Engineer: The target is a lipoprotein, and the site is a patch of strands and adjoining loops. The binder is a nanobody, numbered sequentially along its chain.

Target: MFKTSRGRSLALKAFLATALIGISGCASDIMKNYIGQPVESVVLDYGPPTTVVELGPGERAYQWRKISTNVVSGSSSGEVRHTKHGTEYEETETPGYVERQECFYTFYARSSGGRWFITNFRKPKLECE

Starting binder: QVQLVESGGGLVQAGGSLRLSCAASGSISNVLYEGWYRQAPGKQRELVATISSGGRTSYADSVKGRFTISRDNAKNTVYLQMNSLKPEDTAVYYCRHLEIEDDPLREYWGQGTQVTVSS

The two are predicted to dock like this:
Amino acid sequence: MFKTSRGRSLALKAFLATALIGISGCASDIMKNYIGQPVESVVLDYGPPTTVVELGPGERAYQWRKISTNVVSGSSSGEVRHTKHGTEYEETETPGYVERQECFYTFYARSSGGRWFITNFRKPKLECE
Amino acid sequence: QVQLVESGGGLVQAGGSLRLSCAASGSISNVLYEGWYRQAPGKQRELVATISSGGRTSYADSVKGRFTISRDNAKNTVYLQMNSLKPEDTAVYYCRHLEIEDDPLREYWGQGTQVTVSS
């Protein structure tokens, strides 16, 4: 007598899909959702800030640095040439490379009641959205 | 790269006035905030006054009404006018620039100028 756990597996997949949906969207749209929240909310989601600087009395900037890597594919082309030694194949290659994109995500915060609350953010570069 | 040079410190009697200057040179870009900090002997460095790129000023409570921060963009110079000086204002005063260069926040500090207020 075999019972399938098909229903439990489907529930787990739905739960995982729901969690993944929470990650999508532009960085600016995600950052906007933190306005009014304590800085700890960002730390819980993304870890500790890379840099914290004081802007003025009761004002801070919190910055996260993220490095993304891209693999840019190489290309090649070739041509057949006729020389005095016979027919030769000549290939021109453009090698692939790894591209690193350094992205910075900056929140501004003001102190209230001994805690720091996000008041605004700096819009990241387009390639970091 | 920014280089900051403070000047205008010295010895003054209580109730007197001094004007500090912070001249900035080098590649000045995307300035967010400029400010003055001070450090008294045996104490931690503390914020005195700031001015944002838009001209908004902020002051520590201990200096409100006595100190004024201002900026001359033509000279790339920030000033701290200090009036009604007290012995507790005695400290090394530091200028700070906060800039964004290719999105990282960068702090630049001067070497400091001594202010001594005698009773």

How do they meet?

Analyst: Every structure and effect on binding here is a computed estimate, untested by experiment. The binder's CDR3 lies against target Val53, Gln63, Phe104, Arg122 and Lys125. Its CDR1, CDR2 and framework Leu47 cover the target's stretch from Glu54 to Glu59.

Engineer: Is the Y33V, E107P candidate an upgrade or a downgrade?

Analyst: Neither; it is a predicted sideways move, so the start remains the baseline. Valine in CDR1 still rests on target Leu55 but lacks tyrosine's hydrogen bond to Glu59, and proline in CDR3 loses touch with target Val53. Binder Leu32 gains contact with Leu55, perhaps compensating.

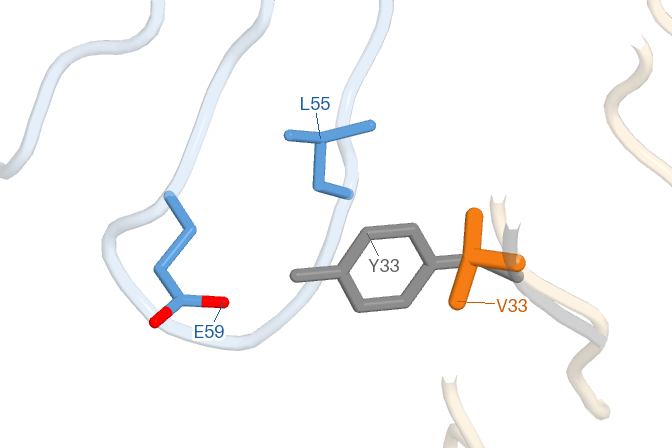
Y33V near Leu55 and Glu59, with the old side chain gray, the new one orange and target residues blue. Here and below, any dashes link polar atoms that lie close in one sampled model; only those that persist from model to model count as bonds in the text.

Engineer: Is it true that I100F would leave binding unaffected?

Analyst: No, predicted binding rises, and this becomes the baseline. Isoleucine in CDR3 lies against target Arg122, while phenylalanine also reaches Thr106, suggesting that the broad ring covers this surface better. Binder Asp102 gains a backbone hydrogen bond to Arg122, although binder Leu105 and Glu107 stop packing against target Gln63 and Val53, respectively.

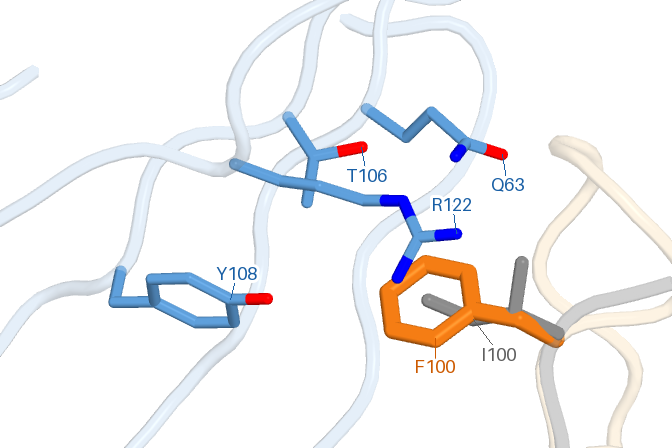
I100F among target Gln63, Thr106, Tyr108 and Arg122.

Engineer: Is Y33D with S58P and R96K an upgrade over the baseline?

Analyst: No, it is a predicted downgrade. The three positions keep their respective contacts with target Leu55, Pro57 and the Glu54 backbone, but the hydrogen bond to Glu59 goes. Aspartate may be unwelcome near that acidic residue, though no substitution is isolated.

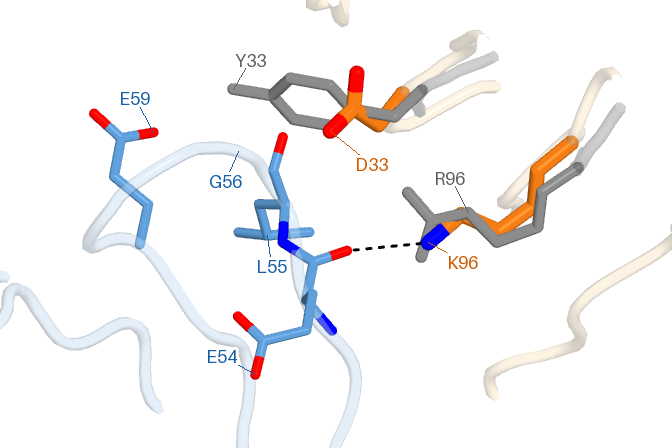
Y33D and R96K with target Glu54, Leu55, Gly56 and Glu59.

Engineer: Are Y33F, L98V and F100W together harmful or helpful to the complex?

Analyst: Very harmful, by prediction, with no reliable pose. Phenylalanine lacks the hydroxyl that bonds to target Glu59, valine offers less reach toward Val53, and tryptophan may crowd Thr106 and Arg122. Any of these could contribute.

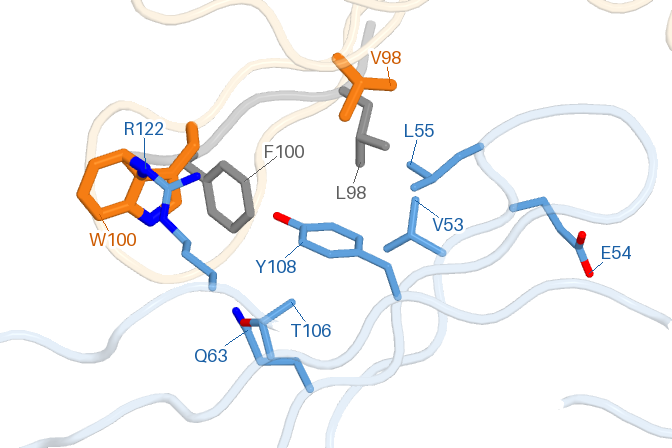
F100W and L98V near target Val53, Leu55, Thr106 and Arg122.

Engineer: Does F100L favor or disfavor binding?

Analyst: It disfavors predicted binding. Leucine touches target Arg122 but misses Thr106, as isoleucine does. Binder Leu105 and Glu107 regain their earlier packing, while Asp102 loses its bond to Arg122 and Asp103 its salt bridge to target Lys125. The ring's reach apparently supplies something that hydrophobicity alone does not.

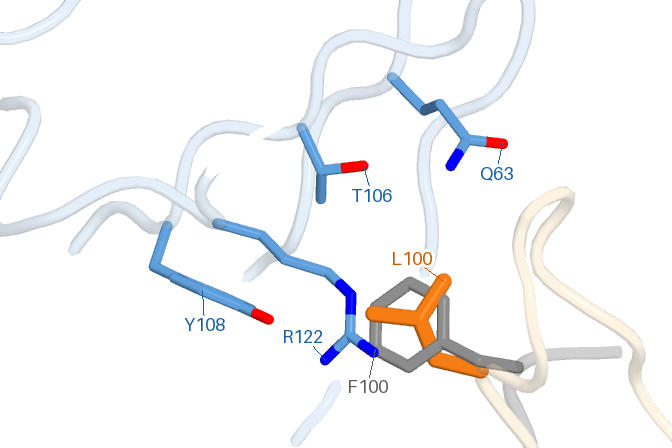
F100L among target Gln63, Thr106, Tyr108 and Arg122.

Engineer: Does the L105N candidate enhance binding?

Analyst: No, it sharply reduces predicted binding, leaving the binder's placement uncertain. Leu105 in CDR3 rests on target Val53 and bonds through its backbone to target Gln63. Asparagine has the same backbone, so the likelier problem is a polar amide facing the hydrophobic valine.

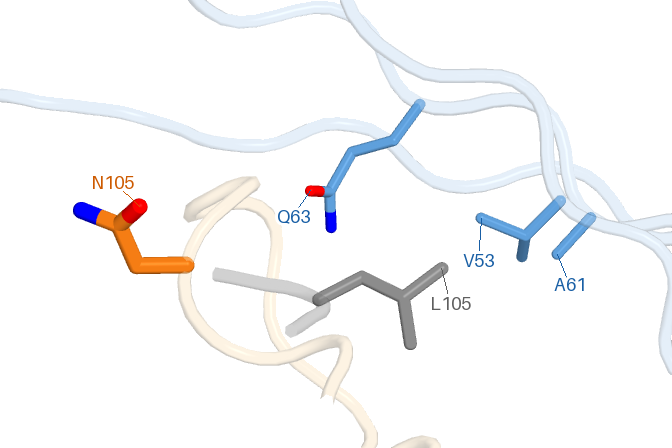
L105N laid onto the baseline pose, beside target Val53, Ala61 and Gln63.

Engineer: Is R96G with D103F an upgrade or a downgrade?

Analyst: A large predicted downgrade, without a dependable pose. In the baseline CDR3, Arg96 bonds to the backbone of target Glu54, and Asp103 pairs with target Arg122 and Lys125. Glycine has no side chain and phenylalanine no charge, but their separate costs are unknown.

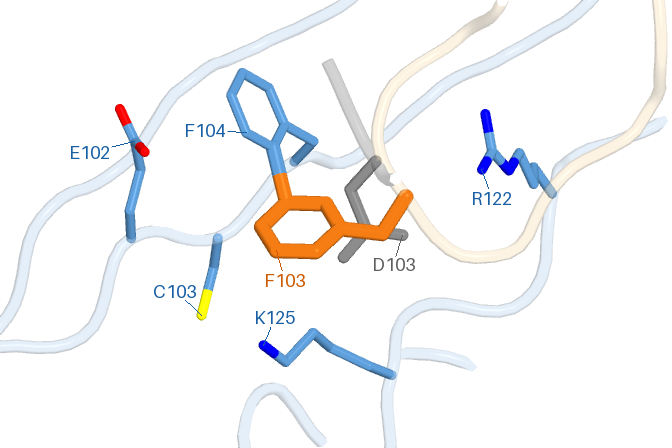
D103F near target Glu102, Phe104, Arg122 and Lys125.

Engineer: Would D102L leave binding unaffected?

Analyst: No, predicted binding drops steeply, and no convincing complex emerges. Binder Asp102 bonds to target Arg122 through its backbone, which leucine could also do, so the contacts do not explain this. Its charge or its influence on loop shape may matter.

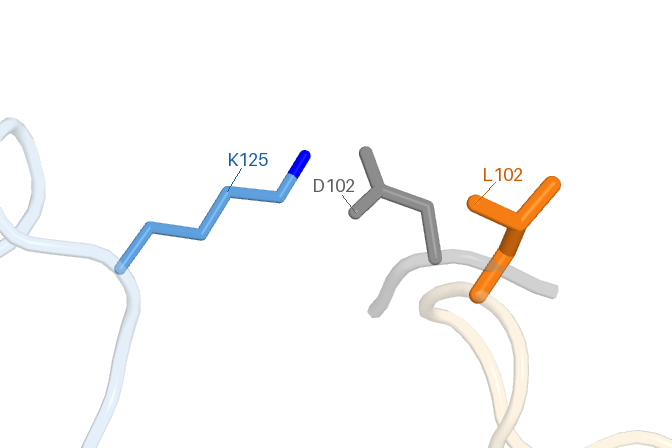
D102L beside target Lys125.

Engineer: Is L32V with Y33K and F100D an upgrade over the baseline?

Analyst: No, it is a large computed downgrade, and the binder cannot be placed reliably. In the baseline, Leu32 only grazes target Leu55, Tyr33 meets Leu55 and Glu59, and Phe100 covers Thr106 and Arg122. Losing the phenylalanine ring is a plausible cause, given F100L, but the CDR1 substitutions may share the blame.

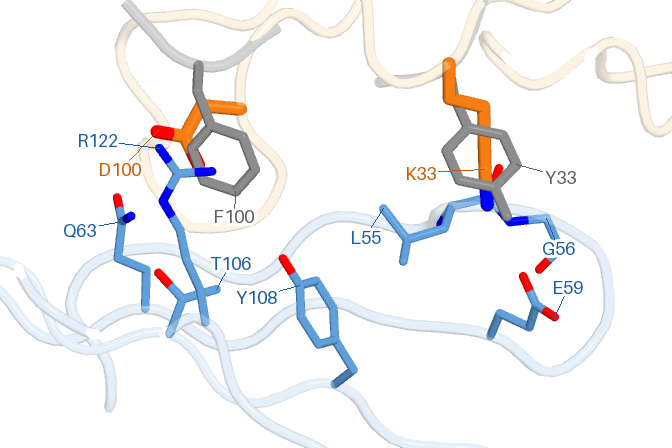
F100D and Y33K laid onto the baseline pose, near target Leu55, Glu59, Thr106 and Arg122.

Engineer: Is L105F harmful or helpful to the complex?

Analyst: Harmful, as modeled. The ring keeps leucine's contact with target Val53 and spreads over Ala61, Gln63 and Thr106, but the backbone bond to Gln63 disappears. Binder Phe100 also loses Thr106, and binder Tyr33 its bond to target Glu59. The added bulk seems to displace useful interactions.

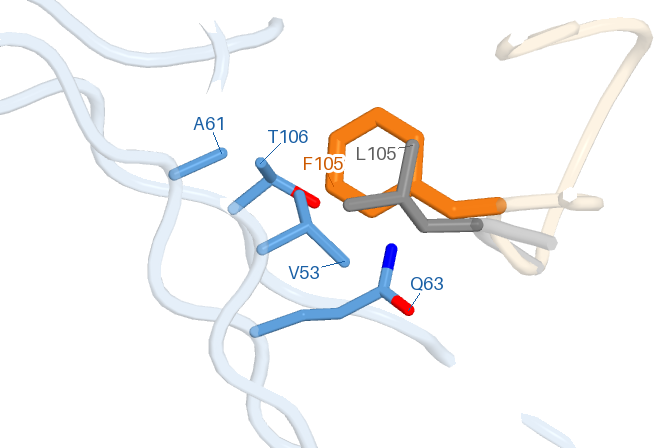
L105F among target Val53, Ala61, Gln63 and Thr106.

Engineer: Does V31I with Y33R favor or disfavor binding?

Analyst: It strongly favors predicted binding and becomes the baseline. Arginine keeps the contact with target Leu55 and replaces tyrosine's hydrogen bond to Glu59 with a salt bridge. A long stem with a positive tip plausibly suits a hydrophobic residue next to an acid. Binder Leu32 and Leu47 also gain packing against target Leu55 and Glu54, respectively. Binder position 31 has no lasting target contact before or after, but it could shape CDR1, so the credit belongs to the pair.

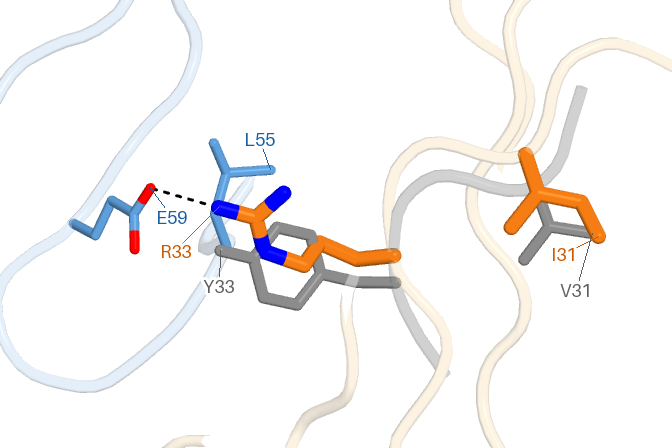
Y33R and V31I with target Leu55 and Glu59.

Engineer: Does the S58D, D103G candidate enhance binding?

Analyst: No, it greatly reduces predicted binding. Position 58 in CDR2 still rests on target Pro57, but now brings a negative charge close to target Glu59. Glycine at 103 keeps the backbone bond to target Gln63 while giving up packing against Phe104 and salt bridges to Arg122 and Lys125. Binder Asp102 also loses its bond to Arg122. New repulsion and lost attraction could both contribute.

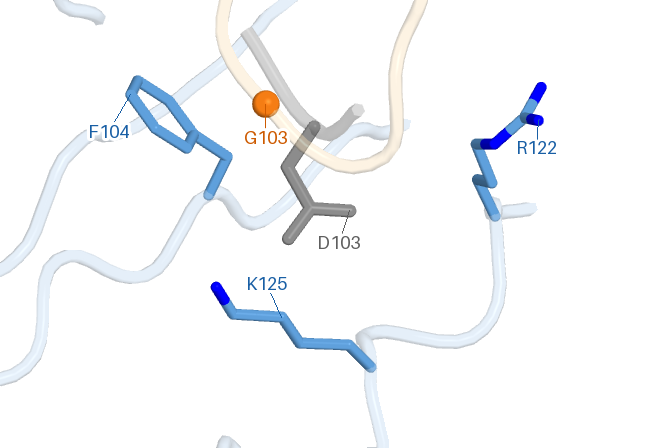
D103G near target Phe104, Arg122 and Lys125.

Engineer: Is N30S with E101D and P104E an upgrade or a downgrade?

Analyst: A predicted upgrade, and all three enter the baseline. Their own contacts explain little. Position 30 in CDR1 still just brushes target Arg122, and 101 in CDR3 still has no regular partner. Glutamate at 104 lies against target Phe104 as proline does, and even approaches a like charge, target Glu102.

The benefit may be indirect. Binder Arg33 gains a hydrogen bond to the backbone of target Leu55, and binder Asp102 takes over the salt bridge to target Lys125 from Asp103, while releasing its bond to Arg122.

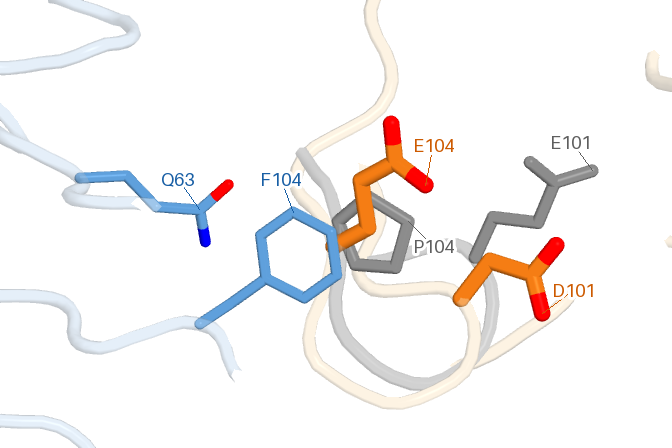
P104E and E101D with target Gln63 and Phe104.

Engineer: Is it true that R33L would leave binding unaffected?

Analyst: Yes, predicted binding is essentially unaffected, and the baseline keeps arginine. Leucine still covers target Leu55, but forms neither the bond to its backbone nor the salt bridge to Glu59, and binder Leu32 loses target Tyr108. That suggests packing can suffice here, and cautions against crediting the V31I, Y33R gain to the salt bridge alone.

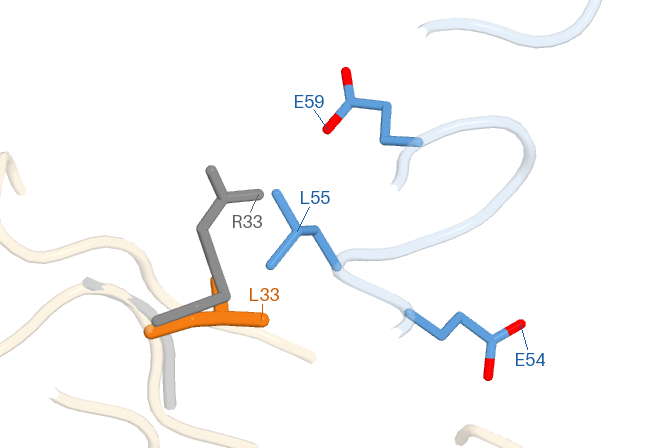
R33L beside target Glu54, Leu55 and Glu59.

Engineer: Is S58R with Y59N and D103G an upgrade over the baseline?

Analyst: No, it is a computed sideways move and is not kept. In CDR2, arginine stays against target Pro57, though near the like charge of target Arg110, and asparagine loses tyrosine's faint touch on Pro57. Glycine again retains only the backbone bond to target Gln63, shedding Phe104, Arg122 and Lys125.

So D103G is tolerated in this company. Perhaps S58D drives the earlier loss, or binder Asp102 now compensates by holding Lys125. The baselines differ, so the comparison cannot decide.

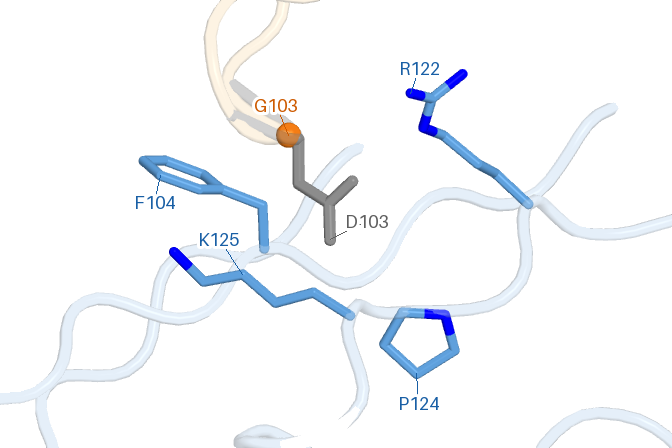
D103G near target Phe104, Arg122, Pro124 and Lys125.

Engineer: Is L98I harmful or helpful to the complex?

Analyst: Neither; it is predicted to be roughly neutral, and the baseline stands. Both side chains at this CDR3 position sit against target Val53. They match in size and hydrophobic character, and the different branching seems unimportant.

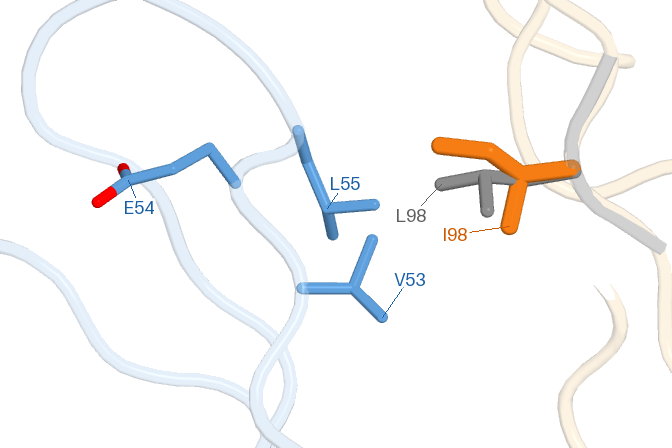
L98I beside target Val53, Glu54 and Leu55.

Engineer: Does L32A with L98I favor or disfavor binding?

Analyst: It does neither in the prediction, so the baseline is unchanged. Alanine in CDR1 gives up leucine's contacts with target Leu55 and Tyr108, while isoleucine touches Leu55 as well as Val53, possibly compensating. Binder Arg33 loses its bond to the Leu55 backbone, and Asp103 its packing against target Lys125, at no evident net cost.

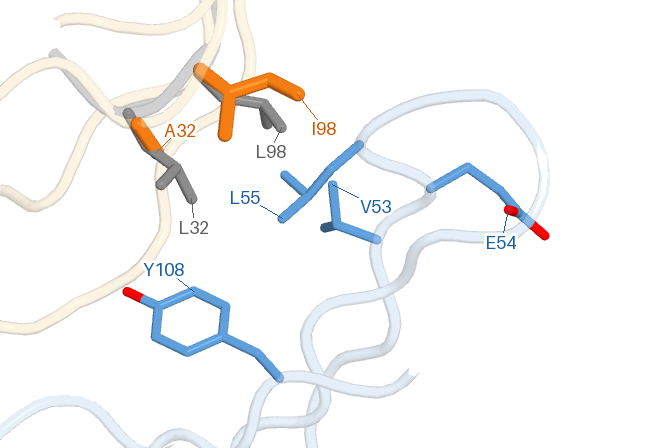
L98I and L32A with target Val53, Glu54, Leu55 and Tyr108.

Engineer: Does the R33Y, F100I, E104P candidate enhance binding?

Analyst: No, it greatly reduces predicted binding. These substitutions restore three starting residues, and the binder shifts on the target. Tyrosine rests on target Leu55 without arginine's polar bonds. Isoleucine leaves target Thr106 for Leu55 and holds Arg122 only through a backbone bond, while proline still meets Phe104. Binder Leu32 and Asp102 also lose packing, and new contacts with target Gln63 and Thr51 apparently fail to compensate. This fits the preference for phenylalanine at 100, without separating the three effects.

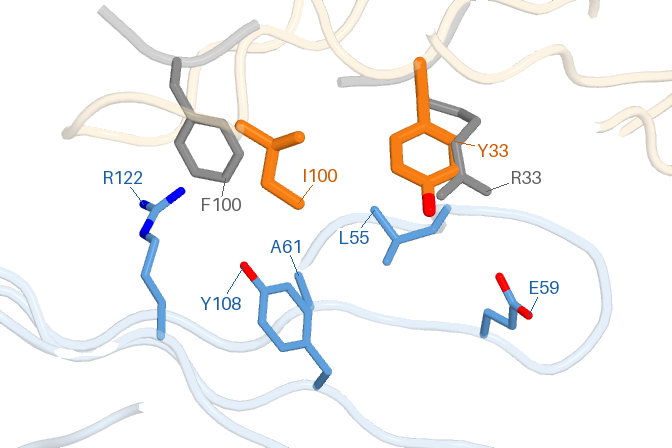
F100I and R33Y, with the baseline binder laid onto the new pose, near target Leu55, Glu59, Tyr108 and Arg122.

Engineer: Which design is best overall?

Analyst: The one carrying N30S, V31I, Y33R, I100F, E101D and P104E. It is predicted to bind far better than the start, and its interface is modeled with confidence.

Final binder: QVQLVESGGGLVQAGGSLRLSCAASGSISSILREGWYRQAPGKQRELVATISSGGRTSYADSVKGRFTISRDNAKNTVYLQMNSLKPEDTAVYYCRHLEFDDDELREYWGQGTQVTVSS

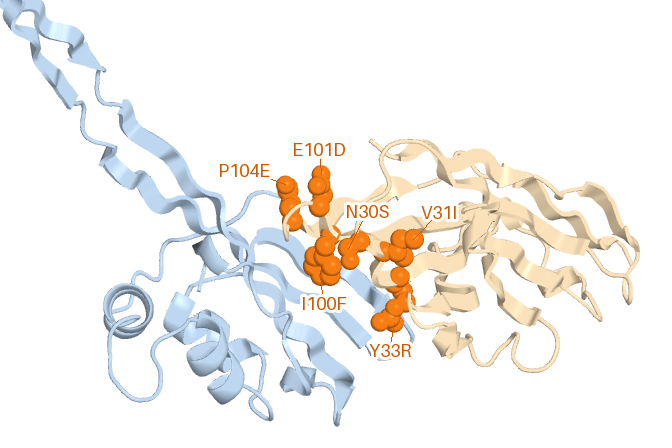
The whole final complex, with the target pale blue, the binder pale orange and side chains that differ from the start as orange spheres.

Engineer: What does this target want from a binder?

Analyst: The predictions favor a CDR3 with well-sized hydrophobic side chains and an acidic stretch. Phenylalanine at 100 spans target Thr106 and Arg122, and outperforms leucine and isoleucine. Leucine at 105, beside target Gln63, does better than polar asparagine or bulky phenylalanine. At 98, either leucine or isoleucine serves against target Val53. Binder Asp102 and Asp103 face the target's basic Lys125 and Arg122; leucine at 102 is very costly, whereas the need for the side chain at 103 seems to depend on context.

Along target Glu54 to Glu59, the predictions favor arginine or leucine at binder position 33 to cover Leu55, with Ile31 present in both cases. Binder Leu47, Arg56, Ser58 and Arg96 complete that edge, though none is varied alone. Acids at binder positions 33 and 58, near target Glu59, are probably best avoided, as each appears only in a combination with weaker predicted binding.